# A nanobody against a ferredoxin oxidoreductase subunit

The target is the delta subunit of 2-oxoglutarate ferredoxin oxidoreductase from Eubacteriales, or possibly one domain of it. The site combines a largely nonpolar helical patch, a strand bearing arginine and tryptophan side chains, and the adjoining loops.

Target sequence: MAKGTVEVDKLRCKGCSICVEVCPQKVLNLSKEPNPKGYYYARQADPDNCTGCAMCALMCPDVAIRIWRQASGN

Starting nanobody: QLQLVESGGGLVQAGGSLRLSCTASGFANYMGWFRQGPGKEREFVASIDDSGSDINYADSVKGRFTISRDNAKNTLYLQMNSLKSEDTAVYYCAALWQYPDDDGIGYYLQNYWGKGTRVTVSS

The predicted pose of the binder on its target:
Amino acid sequence: MAKGTVEVDKLRCKGCSICVEVCPQKVLNLSKEPNPKGYYYARQADPDNCTGCAMCALMCPDVAIRIWRQASGN
Amino acid sequence: QLQLVESGGGLVQAGGSLRLSCTASGFANYMGWFRQGPGKEREFVASIDDSGSDINYADSVKGRFTISRDNAKNTLYLQMNSLKSEDTAVYYCAALWQYPDDDGIGYYLQNYWGKGTRVTVSS
Repeated sequence: MAKGTVEVDKLRCKGCSICVEVCPQKVLNLSKEPNPKGYYYARQADPDNCTGCAMCALMCPDVAIRIWRQASGN
Repeated sequence: QLQLVESGGGLVQAGGSLRLSCTASGFANYMGWFRQGPGKEREFVASIDDSGSDINYADSVKGRFTISRDNAKNTLYLQMNSLKSEDTAVYYCAALWQYPDDDGIGYYLQNYWGKGTRVTVSS
């Protein structure tokens, strides 16, 4: 069960792939189709692996990523 | 909305030092420094959590750079020593802002970036 959820704003994402590379759980990949602005955006590949560490959000230069976490309570 | 303002960039000789500052308009859980050199992708430099107990550095800057923060002033610092020409970059302040979700069941974390401050290291 995922401890967090990665939310990507595909219209903000310009496809730099930094988030894909930094995710230790390989939650993300790039889309196979471009968004309306012509960019291949980041999306969830294996969302159940997400731990909620938020490193992808921290490193996103386009501020395209938001992480949701459940409130504490294992 | 969280705002971040960097300062302290400039021209410095190799081997020299600079101290960068970043003032946030509010409290952030994590803050960090990133940089983008000419023709390169933005890369991680250092990060620090709210208590100062979880500090991380990129291998390329370990032992030369020191991240710190002053929570009373909402200010992040980067002390850069023994500067090299490869440290030339625009340095960006980043912060993870935590806020509650609409239902109160969980919370969101979202990153904010400053506009950057330029550091040039001359040989």

All structures and binding effects described here are computed predictions, and none is an experimental measurement. Numbering runs sequentially along each chain, without an antibody scheme.

At the start, the binder's Phe34, Phe44, Leu96 and Asn111 cover the target helix around Leu58 and Met59. Binder residues 105 to 110, in the long CDR3 loop, run alongside the target from Arg66 to Ala71. Each variant is made from and compared with the template, the best design so far.

## The helical patch and its border

Q: What does Leu96Phe do at the base of CDR3?

A: It is expected to hurt binding, so the template stands. The binder's Leu96 rests against target Ala54, Ala57 and Leu58, whereas the variant has no reliably predicted pose. Phenylalanine is also nonpolar, but its rigid ring may be too bulky for this spot.

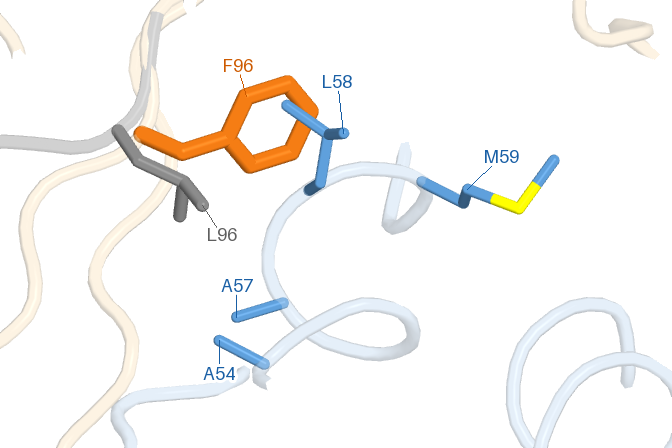
Leu96Phe is overlaid on the template's pose, with the old side chain gray, the new one orange, and target Ala54, Ala57, Leu58 and Met59 blue. These views use one predicted model apiece and draw its polar contacts as dashes; the discussion ignores those that don't recur across predictions.

Q: How does Tyr108Asp + Asn111Tyr fare?

A: The pair is expected to hurt badly and is dropped. In the template, Tyr108 lies against target Arg66 and Trp68, while Asn111 contacts target Ala57 and Leu58 and hydrogen-bonds to the latter's backbone. The variant cannot be placed with confidence. Lost aromatic packing, crowding at the helix, or both could be responsible.

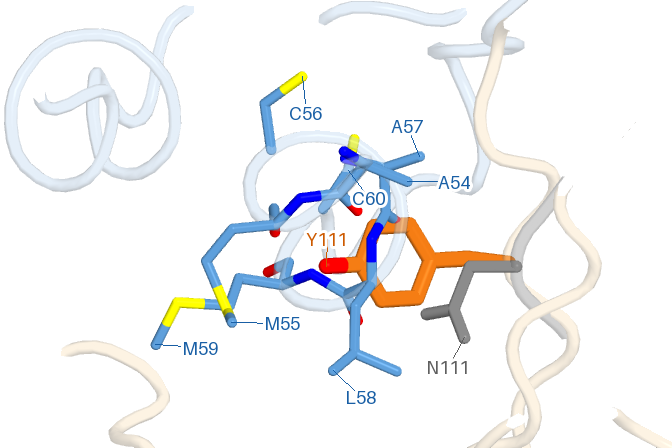
Asn111Tyr is laid onto the template's pose beside target residues Ala54 to Cys60.

## Along the target strand

Q: What follows from Gly106Lys, in the middle of CDR3?

A: This is expected to hurt severely, and glycine stays. The binder's Gly106 only grazes the target from Trp68 to Ala71, yet lysine leaves the pose uncertain. The glycine lies between residues that form backbone hydrogen bonds with the target, so its small size or flexibility may permit that pairing. A positive charge near target Arg69 could also be unfavorable.

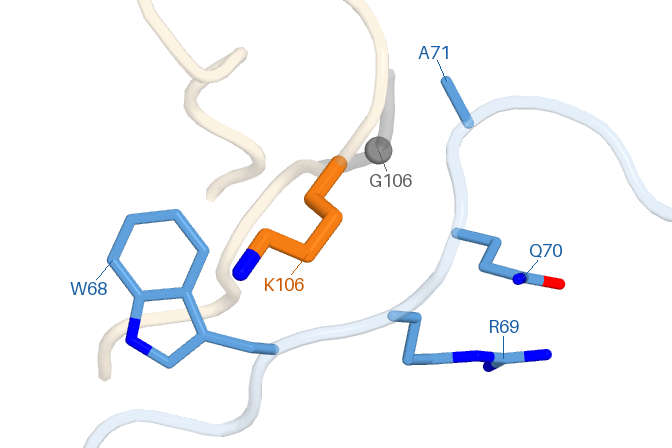
Gly106Lys is shown with target Trp68, Arg69, Gln70 and Ala71.

Q: What is the effect of exchanging isomers with Leu109Ile?

A: The substitution is expected to help, and the variant becomes the template. Like leucine, Ile109 touches target Ala54 and Arg69 and pairs its backbone with target Ile67, but it also packs against Ile67. Elsewhere, binder Gln98 gains a hydrogen bond to target Arg69. Branching nearer the backbone may suit this strand-like stretch.

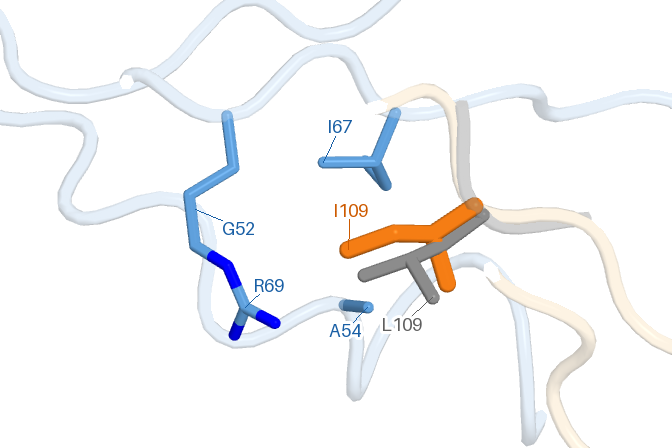
Leu109Ile appears among target Gly52, Ala54, Ile67 and Arg69.

Q: How does the same stretch respond to Tyr107Asn?

A: Asparagine is expected to hurt greatly and is not kept. The binder's Tyr107 pairs its backbone with target Arg69 and leans on target Ala71; after the substitution, no dependable pose emerges. Asparagine could make the same backbone bond, which suggests that the ring helps hold the segment in position.

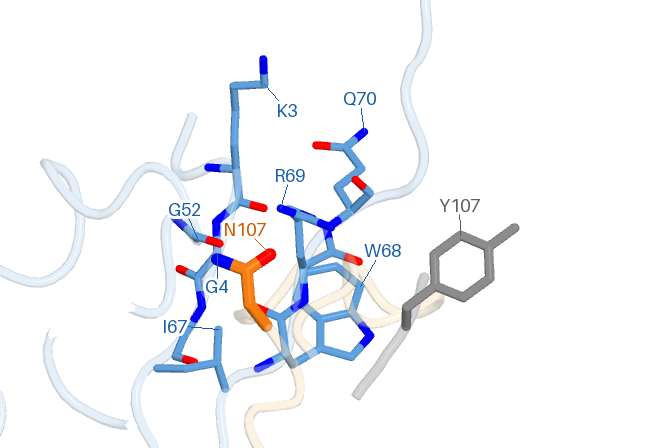
Tyr107Asn is overlaid on the template's pose near target Lys3 to Thr5 and Ile67 to Gln70.

Q: What happens when Ile105Val shortens a CDR3 side chain?

A: Little change is expected, and the template keeps isoleucine. Either residue packs against target Trp68 and makes a backbone hydrogen bond with target Ala71. Binder Asn111 gains a hydrogen bond to the backbone of target Cys60, without evident benefit. Isoleucine's extra carbon seems dispensable.

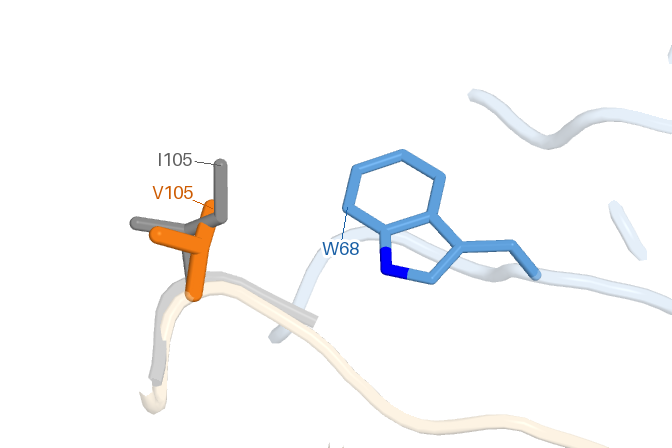
Ile105Val is shown beside target Trp68.

Q: What does Tyr99Glu do, earlier in the loop?

A: It is expected to be roughly neutral and is not carried forward. The binder's Tyr99 hydrogen-bonds to target Arg66, whereas glutamate makes no lasting contact despite its complementary charge. Binder Gln110 also loses its packing against that arginine. These contacts may contribute little in this template.

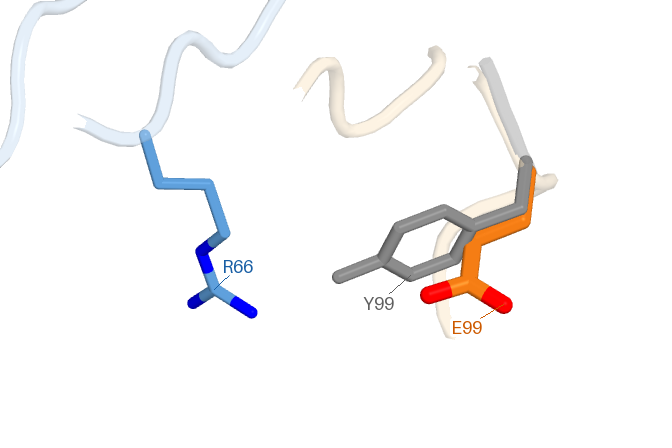
Tyr99Glu is drawn with target Arg66.

## Across the helix and strand

Q: How does Gly106Trp + Asn111Tyr compare with the template?

A: Together they are expected to hurt severely, and neither is retained. The binder's Gly106 skims target Trp68 to Ala71, while its Asn111 packs against target Ala57 and Leu58 and bonds to the Ala57 backbone. With large rings at both positions, the pose becomes unreliable. Crowding is plausible at either, but their effects cannot be separated.

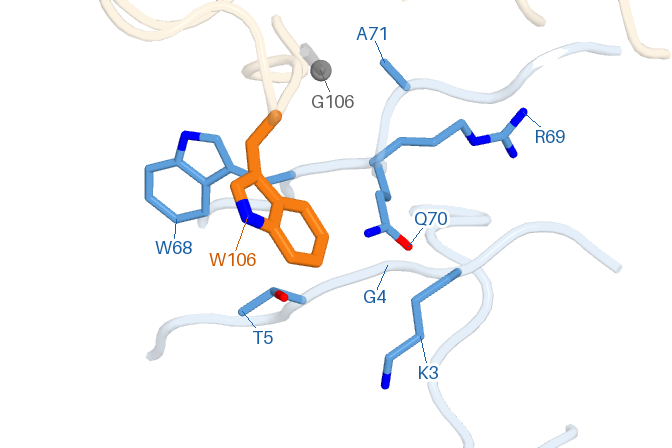
Gly106Trp is shown near target Lys3 to Thr5 and Trp68 to Ala71.

Q: What comes of Tyr30Arg + Ile109Leu, which alters CDR1 and restores the starting leucine?

A: The combination is expected to help and becomes the template. Arg30 covers target Met55 and Leu58 as tyrosine does, presumably with its nonpolar stem. Leu109 keeps the backbone bond to target Ile67 but gives up isoleucine's packing. Binder Tyr107 gains packing and hydrogen bonding with target Arg69, and binder Asn111 bonds to the target's Cys60 backbone. Meanwhile, binder Gln98 and Gln110 lose contact with target Arg69 and Arg66, respectively.

This variant differs from the start only by Tyr30Arg and outranks the Leu109Ile variant. Arginine is therefore the likely source of the gain, and nothing here shows that leucine beats isoleucine.

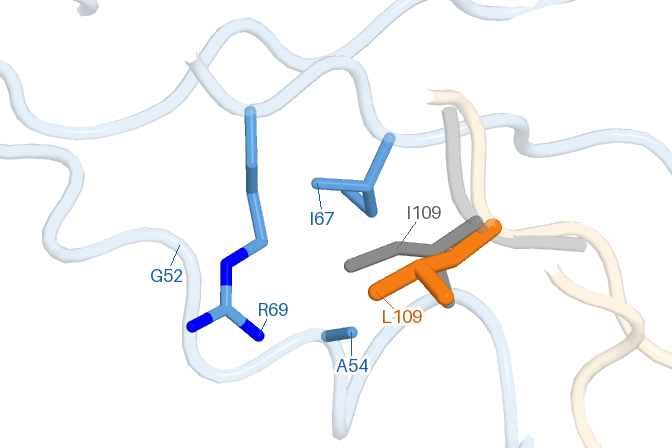
Ile109Leu appears with target Gly52, Ala54, Ile67 and Arg69.

Q: What does Gln110Glu do near the end of CDR3?

A: It is expected to help, so glutamate joins the template. Gln110 touches target Val63, whereas Glu110 lies against target Arg66, where opposite charges plausibly attract. Binder Leu109 also gains packing against target Ile67. The gain comes even though binder Asn111 and Trp113 lose their hydrogen bonds to the target's Cys60 backbone, and Asn111 no longer touches target Val63.

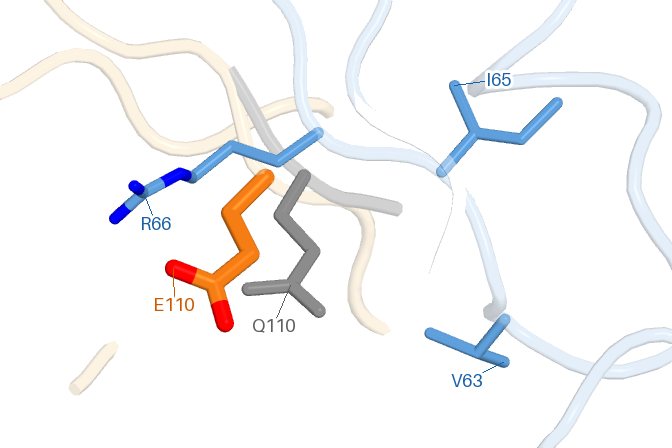
Gln110Glu is shown with target Val63, Ile65 and Arg66.

## Around the target's tryptophan

Q: What is the outcome of Gly106Thr + Tyr108Asn?

A: These substitutions are expected to hurt greatly, leaving the template unchanged. The binder's Gly106 brushes target Trp68 to Ala71, and its Tyr108 rests on target Arg66 and Trp68. The variant has no trustworthy pose. Threonine may restrict the loop's backbone, and asparagine offers much less packing surface than a ring.

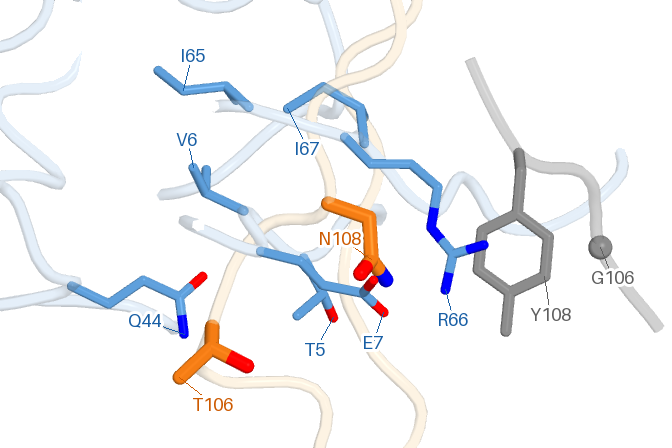
Gly106Thr + Tyr108Asn is overlaid on the template's pose near target Thr5 to Glu7 and Ile65 to Ile67.

Q: How does Gly106Arg + Tyr108Arg perform at those positions?

A: It is expected to hurt badly and is set aside. The glycine's light contact and the tyrosine's packing against target Arg66 and Trp68 give way to an uncertain pose. Repulsion from target Arg66 and Arg69 may contribute. However, variants with neutral or acidic replacements also fare poorly, so shape may matter more than charge.

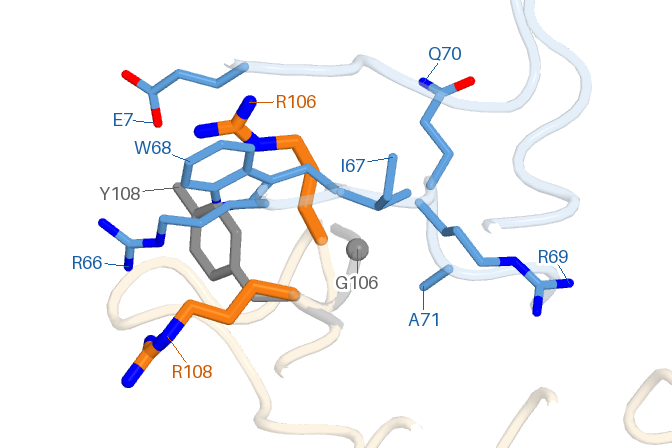
Gly106Arg + Tyr108Arg is drawn with target Glu7 and Arg66 to Ala71.

## The framework face and CDR1

Q: What happens with Ser47Met + Ala94Met, on the face toward the helix?

A: The pair is expected to hurt severely and is not adopted. Both original residues lie just within reach of target Leu58, and Ser47 also grazes target Met55. Met94 packs against Leu58 while Met47 scarcely meets it, but binder Arg30 and Asn111 lose their packing on that leucine. The added bulk may displace more useful contacts.

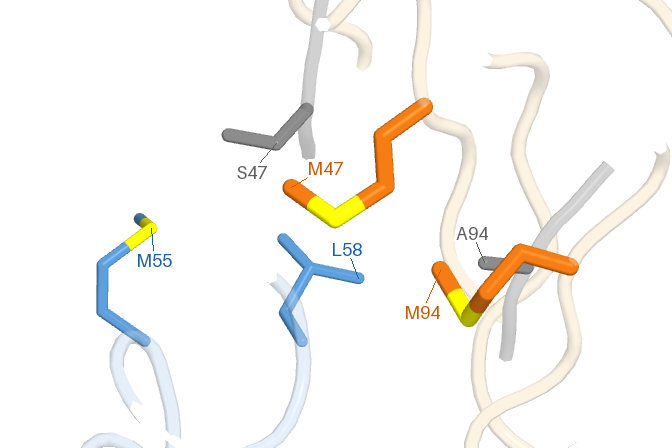
Ser47Met + Ala94Met appears beside target Met55 and Leu58.

Q: What does Ala28Ser do in CDR1?

A: No appreciable difference is expected, and alanine remains. Neither residue holds a steady contact with the target, so the added hydroxyl probably has little influence on the interface.

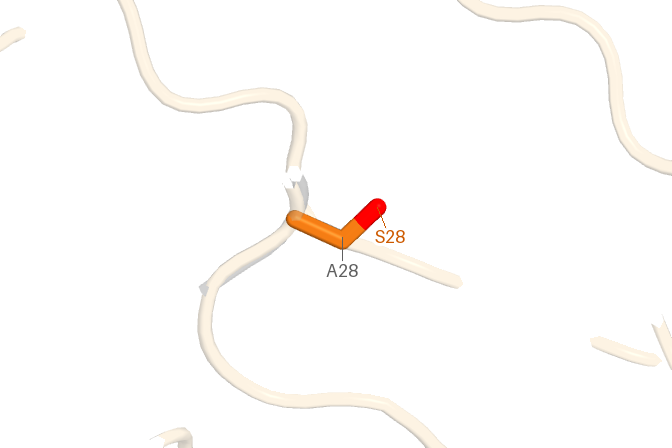
Ala28Ser is shown with no target residue close enough to draw.

## CDR3 along the site

Q: How does Ile105Asp + Asn111Ser fare?

A: It is expected to hurt greatly, so the template stays. Ile105 packs against target Trp68 and pairs with the backbone of target Ala71, but Asp105 has no stable contact. Asn111 packs and bonds at target Ala57 and Leu58, whereas Ser111 sits against target Trp68 and Arg69, bonding to the Arg69 backbone. Binder Arg30 and Phe34 also lose helix contacts. Weakened anchoring at either end of the segment could explain this shift.

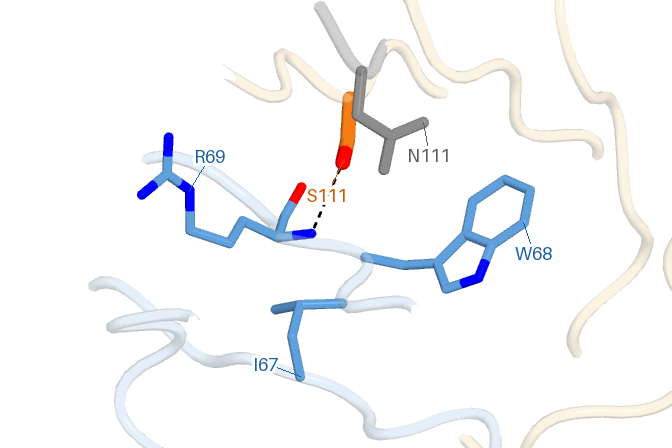
Asn111Ser is shown near target Ile67, Trp68 and Arg69, with the template laid onto the new pose.

Q: What is the effect of Leu109Asp?

A: Aspartate is expected to hurt badly, and leucine is retained. The binder's Leu109 packs against target Ile67 and pairs with its backbone. The variant adopts a different pose, in which Asp109 only grazes target Arg69. Burying a charge where leucine or isoleucine fits probably costs more than the nearby arginine can repay.

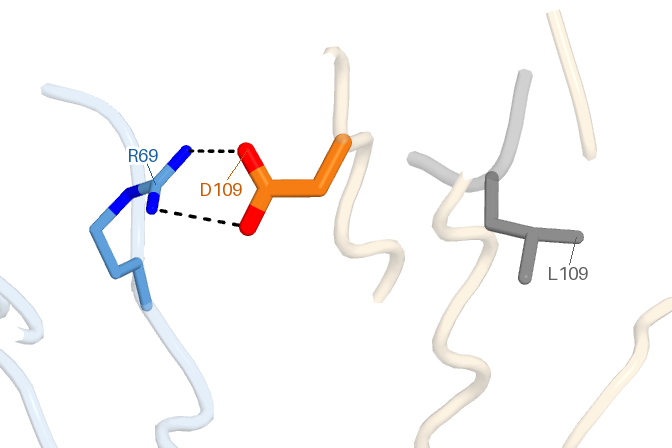
Leu109Asp is shown beside target Arg69, with the template laid onto the new pose.

## The whole interface

The best design carries Tyr30Arg + Gln110Glu relative to the start. It is predicted to bind far better, with a confidently modelled interface.

Final nanobody: QLQLVESGGGLVQAGGSLRLSCTASGFANRMGWFRQGPGKEREFVASIDDSGSDINYADSVKGRFTISRDNAKNTLYLQMNSLKSEDTAVYYCAALWQYPDDDGIGYYLENYWGKGTRVTVSS

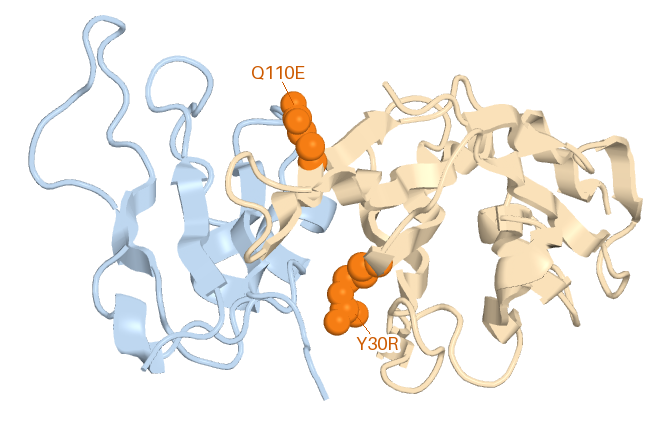
The final complex shows the target in pale blue and the binder in pale orange, with the side chains from Tyr30Arg + Gln110Glu as orange spheres.

At the target helix, the predictions favor a nonpolar surface formed by binder Phe34, Phe44 and Leu96, with Asn111 hydrogen-bonding to the helix backbone. They prefer arginine at binder position 30, which in the final model covers target Met55 and Leu58 and bonds to the backbone of target Cys53.

Along the target strand, they favor backbone pairing through binder positions 105, 107 and 109. That segment suits isoleucine or valine at 105, glycine at 106, tyrosine at 107, and leucine or isoleucine at 109. Tyrosine also appears useful at 108, although that position, like 111, changes only alongside others. Glutamate at binder position 110 complements target Arg66, while positions 28 and 99 tolerate the substitutions tried.

The predictions argue against adding a side chain at binder position 106, replacing the ring at 107 with a small polar group, placing an acid at 109, or adding bulk against the helix at 96 or at 47 and 94 together.